# Nanobody variants against a bacterial conjugal transfer protein

The target was a bacterial conjugal transfer protein: MNTKIRSRTSFPRVLEDTLYQAYQEGKRSVDFLLLFPVKDTEREMIISQVKAHAIVLDAKWRFGTVLFTAYIRY

The starting nanobody, numbered sequentially: QLQLVESGGGLVQAGGSLRLSCTASGRLGDMGWFRQGPGKEREFVASIDGSDGSTYYADSVKGRFTISRDNAKNTLYLQMNSLKSEDTAVYYCAKIEGYRGSDSYSTARIELVWGKGTRVTVSS

Co-folded model of the target and the binder:
């Protein structure tokens, strides 16, 4: 399971692939570490993109813009 | 329990340089530097991959900061050049403990082991 996202370009694909892997493994939640810069002004846009996923119940930032937790909808 | 101790912070004039160190009580792995400026949230600065040594930088520090490590000394470094007032922050070393598949729980959790921080103040 790839929980580290290393670029803006790979963000949508890695997010989607990892969310569905976590869903298939029966995980209630998954943490994503962002290894690229995120501006404070981008926090809401990113979390909204994550919450728009069909299998995401909720998502929350941890440690500013470093990490977020996505909660899986079953 | 892994412990991380940062050092090398201080007061420096804009355009100056500092080298931060982070000594671990055990083996390094995936490591990062993060910082928290006055009135701001903690943010990513730089990271180094434990397996292949690949480095990643925030755009605001790219070309000015260099992350490196000495695995024999369990020590992580951040060389900071061409410092700006915007670089004023408490700098934190962190070990990145990723999901391990066989955890006893229904969550894919990332754990960060944080150091105590070292303060860097850049005066104009």
């Amino acid at each position: 399971m790839n929980t580290k996202i290393r670029s803006r370009t790979s963000f949508p694909r890695v997010l989607e692939d990892t969310l569905y892997q976590a869903y298939q493994e029966g995980k209630r939640s998954v943490d994503f570490l962002l290894l690229f810069p995120v501006k404070d002004t981008e926090r809401e846009m990113i979390i909204s993109q994550v919450k728009a996923h069909a299998i995401v119940l909720d998502a929350k930032w941890r440690f500013g813009t470093v990490l977020f937790t996505a909660y899986i909808r079953y | 329990q892994l412990q991380l101790v940062e050092s090398g912070g201080g007061l420096v004039q804009a355009g100056g340089s500092l080298r931060l160190s982070c000594t671990a009580s055990g083996r390094l792995g995936d490591m990062g530097w993060f910082r928290q400026g006055p009135g701001k949230e903690r943010e990513f600065v730089a990271s180094i991959d434990g397996s292949d040594g690949s480095t990643y930088y925030a755009d605001s520090v790219k070309g000015r900061f260099t992350i490196s490590r000495d695995n024999a000394k369990n020590t992580l470094y951040l060389q900071m050049n061409s410092l700006k007032s915007e670089d004023t922050a408490v700098y934190y070393c962190a070990k990145i403990e990723g999901y391990r598949g066989s955890d006893s729980y229904s969550t894919a959790r990332i754990e960060l082991v944080w150091g105590k921080g070292t303060r860097v103040t850049v005066s104009s």

All structures and binding outcomes here were predicted by computer, and none was measured.

## CDR3 and the target's K27 to L33 stretch

When S106T and T107I were modeled in round 1, the complex was strongly destabilized. Binder S106 had made a main-chain hydrogen bond with target R28, while T107 grazed target K27 and S29. The variant could not be placed reliably, so the cause stayed unclear. The starting design remained the parent sequence, the best so far and the basis for the next round.

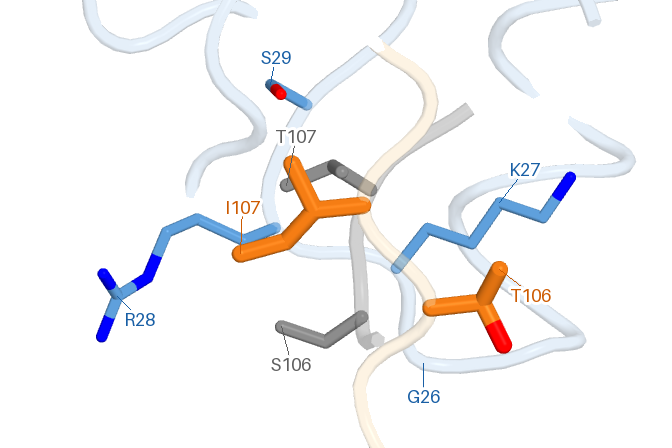
S106T and T107I near target G26 to S29, with old side chains in gray, new ones in orange and target residues in blue. These views use one predicted model apiece and draw its polar contacts as dashes; the discussion ignores those that don't recur across predictions.

Round 2 paired G101Q with I110D, which, if tested, should come out behind the parent sequence. Binder G101 had no lasting contact, but I110 lay against target T3, D31, F32 and L33. No dependable pose emerged, plausibly because aspartate put a charge on a largely nonpolar patch, beside the like charge of target D31.

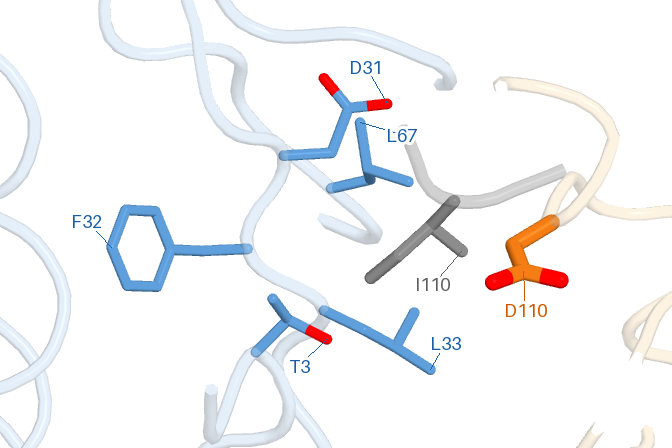
I110D overlaid on the parent's pose, with target T3, D31, F32, L33 and L67.

For binding, round 3's D30H and R109Y were predicted to be highly detrimental. Binder D30 had formed a salt bridge with target K4, whereas R109 only brushed target D31. Losing the acid seemed the likelier cause, although the variant's placement was uncertain.

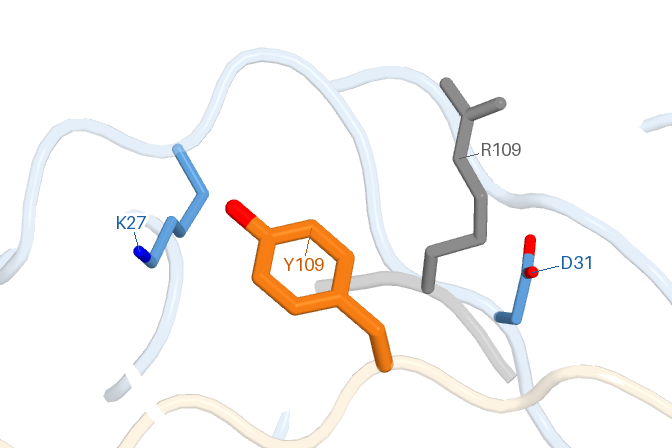
R109Y overlaid on the parent's pose, beside target K27 and D31.

The predicted outcome of D103G and Y105G in round 4 was a more stable complex, and this variant became the parent sequence. Both old residues had only skimmed target K27. Afterwards G103 lightly touched target E25 and K27, and G105 had no consistent partner. These contacts did not explain the gain, though glycine may have let the loop bend more comfortably.

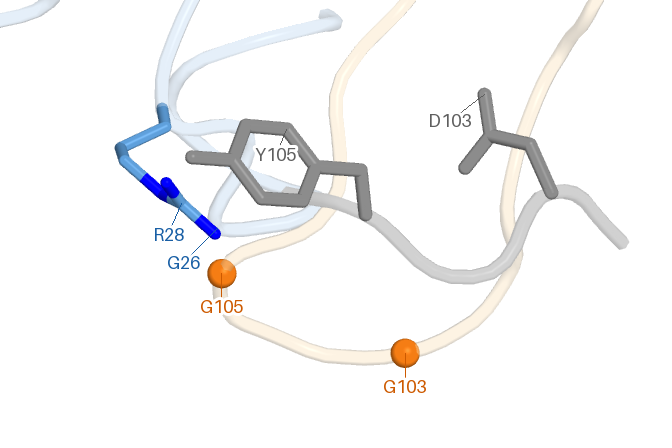
D103G and Y105G near target G26 and R28, with the old binder overlaid on the new pose.

Modeling S104G with A108S in round 5 destabilized the complex. Binder position 104 had no regular contact before or after. Position 108 kept its main-chain hydrogen bonds with target S29 and D31 and its packing against V30, but lost contact with target M1. That loss, or a loop loosened by another glycine, could have been responsible.

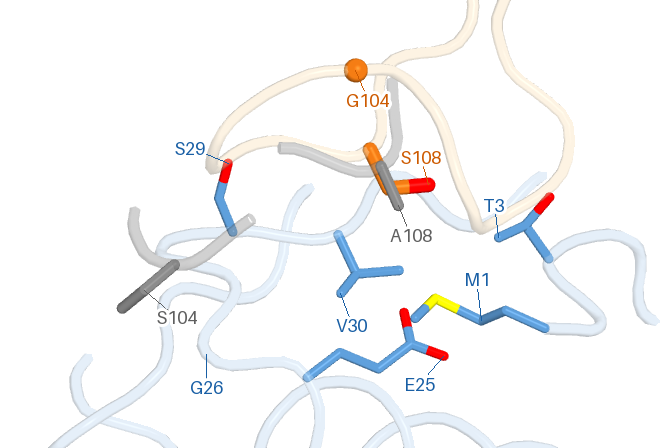
A108S and S104G with target M1, T3, E25, G26, S29 and V30.

## Around target L33 and K4

Round 6 brought T107R and I110H, which would be expected to test far behind the parent sequence. Binder T107 had sat loosely by target K27 to S29. I110 had nestled among target T3, D31, F32, L33 and L67, with a backbone hydrogen bond to D31. The variant found no convincing pose, perhaps because a polar ring suited that patch poorly, or because arginine approached target K27 and R28.

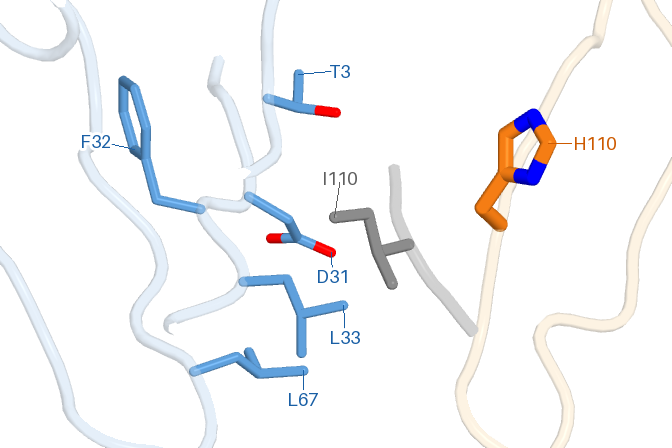
I110H overlaid on the parent's pose, among target T3, D31, F32, L33 and L67.

In round 7, S104D and I110T were computed to be very harmful to binding. With no trustworthy pose to inspect, suspicion fell on position 110, since S104 had lacked a steady partner. Threonine keeps isoleucine's branching but offers less hydrocarbon to target F32, L33 and L67.

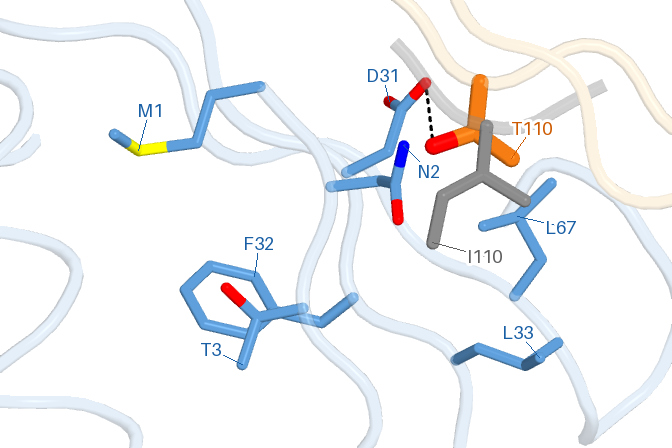
I110T with target M1 to T3, D31 to L33 and L67.

The modeled result of D30S and G101Q in round 8 was a much less stable complex. Binder G101 had held no persistent contact, while serine lacked the charge that D30 had offered target K4. The new pose was unresolved, and a cost from glutamine could not be excluded.

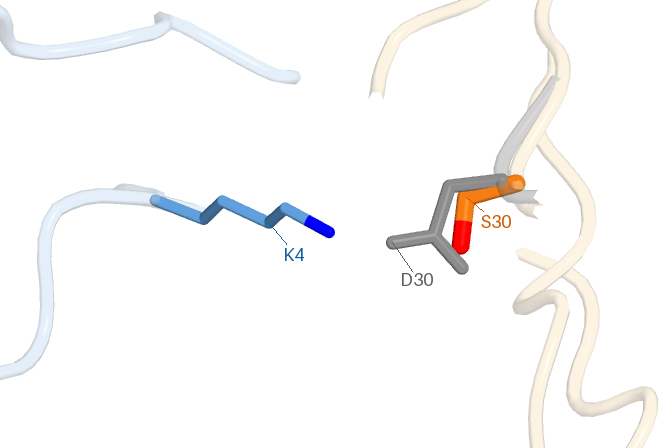
D30S overlaid on the parent's pose, beside target K4.

When I96N and G101Q were modeled in round 9, the complex was again severely destabilized. Binder I96 had rested on target L33, a poor partner for a polar amide. The variant had no reliable placement, however, and G101Q was never tried alone, so the effects could not be separated.

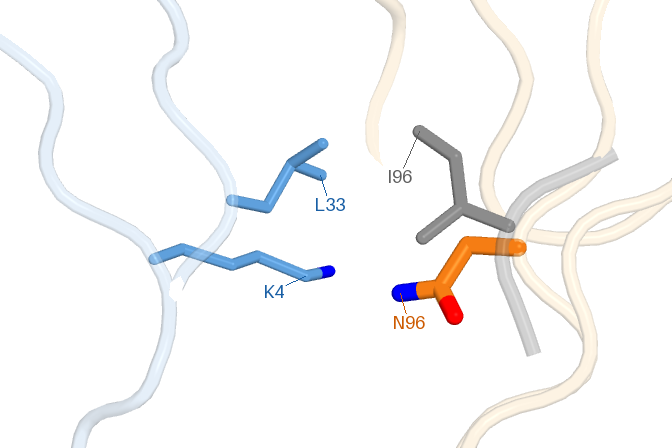
I96N overlaid on the parent's pose, near target K4 and L33.

If tested, round 10's Y56K and I110W should trail the parent sequence by a wide margin. Binder Y56 had just reached target R6, where lysine might be repelled. Tryptophan may have been too bulky for the space I110 filled beside target F32 and L33. No firm pose was available to check either idea.

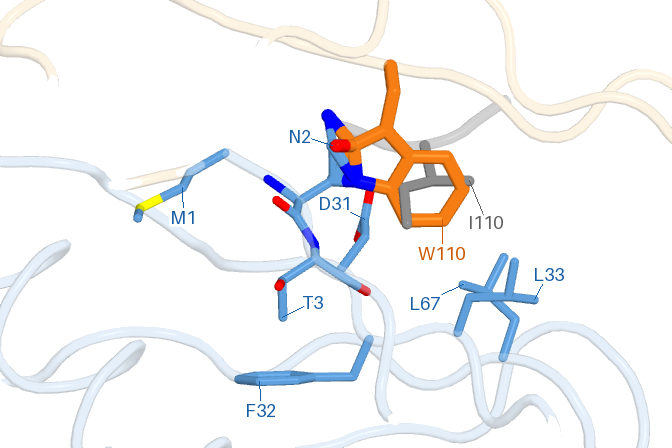
I110W among target M1 to T3, D31 to L33 and L67.

D30Q and R100W, in round 11, were predicted to be strongly detrimental to binding. Binder R100 had no stable contact at this stage. Glutamine can hydrogen bond but cannot replace D30's salt bridge with target K4, which may be why the variant failed to settle into a clear pose.

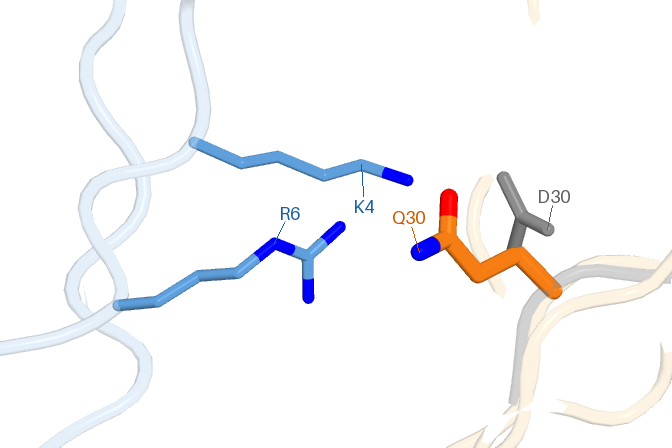
D30Q overlaid on the parent's pose, with target K4 and R6.

The computed outcome of T107Y and I110L in round 12 was a less stable complex. Y107 packed against target R28 and S29, which threonine had only grazed. L110 kept the backbone bond to target D31 and the packing with T3, D31 and L33, but lost target F32 and L67. This suggested that shape mattered at 110 as well as hydrophobicity, though tyrosine may have shared the cost.

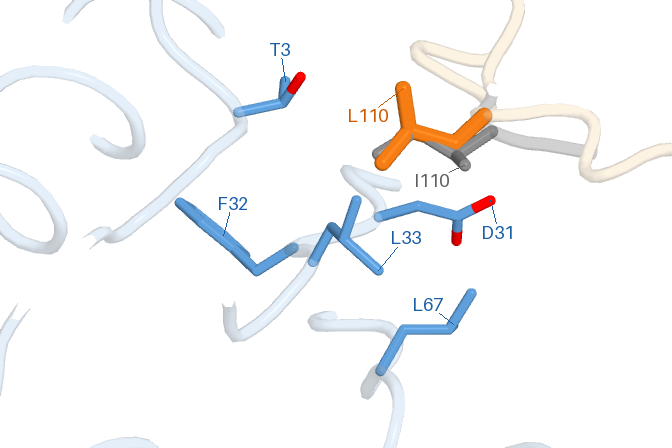
I110L against target T3, D31, F32, L33 and L67.

Modeling D30P and G101S in round 13 destabilized the complex greatly. Proline removed the acid facing target K4 and restricted the backbone, while serine replaced a glycine with no steady contact. Like every variant lacking binder D30, this one could not be positioned with confidence.

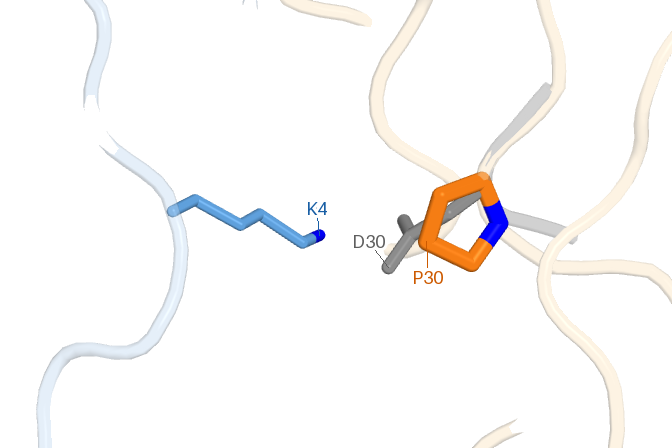
D30P overlaid on the parent's pose, next to target K4.

## Around target K27 and the N-terminus

Round 14 made S106E alone, which should fall behind the parent sequence, still the round 4 variant, if tested. The main-chain bond to target R28 survived, and binder T107 even gained packing and a hydrogen bond with target S29. The contacts therefore did not account for the decline, and an acid near target K27 brought no net benefit.

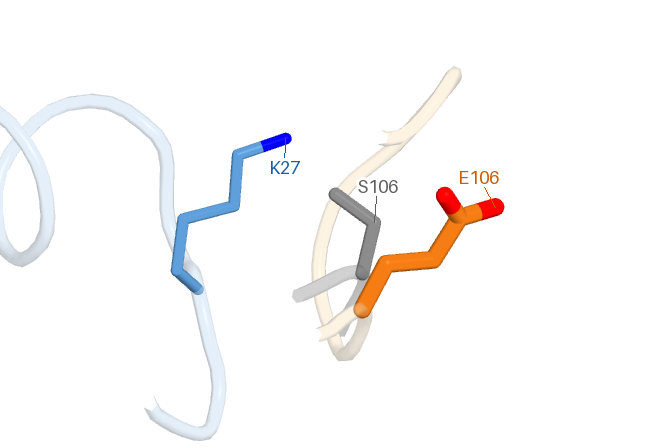
S106E beside target K27.

For binding, A108N in round 15 was predicted to be highly beneficial, and it was carried into the parent sequence. Asparagine retained alanine's packing with target M1 and V30 and the main-chain bonds with S29 and D31. It added hydrogen bonds to target K27 and the backbone of M1, plus packing against K27. As the only replacement, it earned the credit, probably because an amide can both donate and accept hydrogen bonds, reaching polar groups that a methyl cannot satisfy.

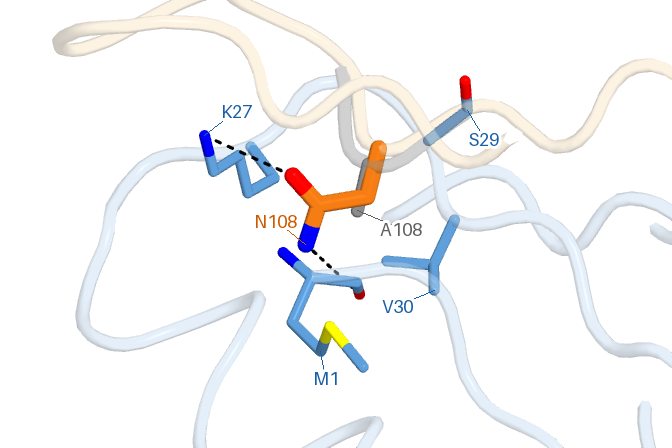
A108N with target M1, K27, S29 and V30.

The predicted outcome of G98H and R100F in round 16 was a more stable complex, and both were kept. Binder G98 had merely brushed target N2, whereas H98 packed against target K4. R100 had by now been resting on target M1, but F100 only skimmed M1 and T3, and binder N108 lost its packing with M1. The histidine contact may have outweighed those losses, but neither replacement was isolated.

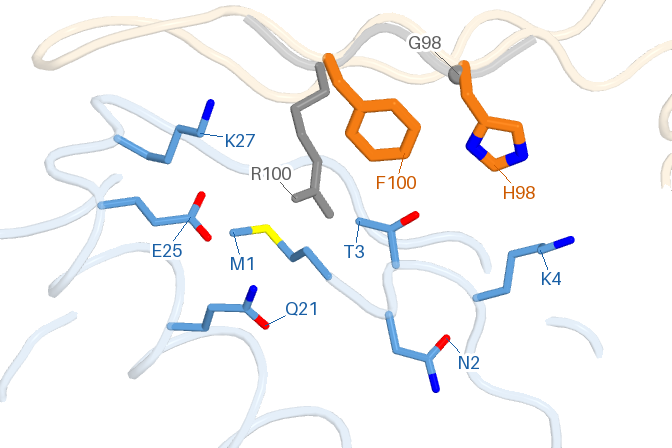
G98H and R100F with target M1 to K4, Q21, E25 and K27.

## The whole interface

The best design combined G98H, R100F, D103G, Y105G and A108N. It had a confidently modeled interface and ranked far above the start in predicted binding.

Its sequence was: QLQLVESGGGLVQAGGSLRLSCTASGRLGDMGWFRQGPGKEREFVASIDGSDGSTYYADSVKGRFTISRDNAKNTLYLQMNSLKSEDTAVYYCAKIEHYFGSGSGSTNRIELVWGKGTRVTVSS

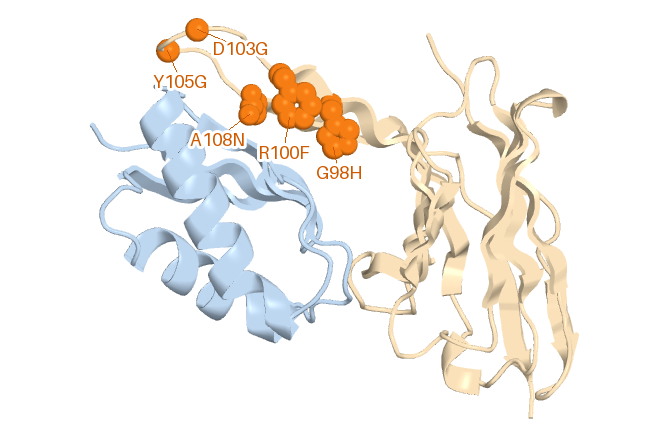
The final complex, with the target in pale blue, the binder in pale orange and side chains that differ from the start as orange spheres.

The predictions favored a CDR3 whose backbone paired with the target from G26 to D31, through binder positions 105, 106, 108 and 110. The clearest side-chain preference was asparagine at 108, hydrogen bonding to target K27. Glycines at 103 and 105 were favored as a pair, as were H98 and F100.

They also favored isoleucine at binder 110 and 96 against the nonpolar patch around target L33, and aspartate at 30 facing target K4, although that evidence came entirely from paired replacements. The final model had further support from unvaried binder residues: acidic D49 with target K4 and R6, and nonpolar F34, F44, L112 and W114 with target V66, F36, L67 and F63, respectively.

The changes to avoid, by these predictions, were removing the charge at binder 30, making 96 polar, replacing serine at 106 with glutamate, and putting anything polar, oversized or differently branched at 110.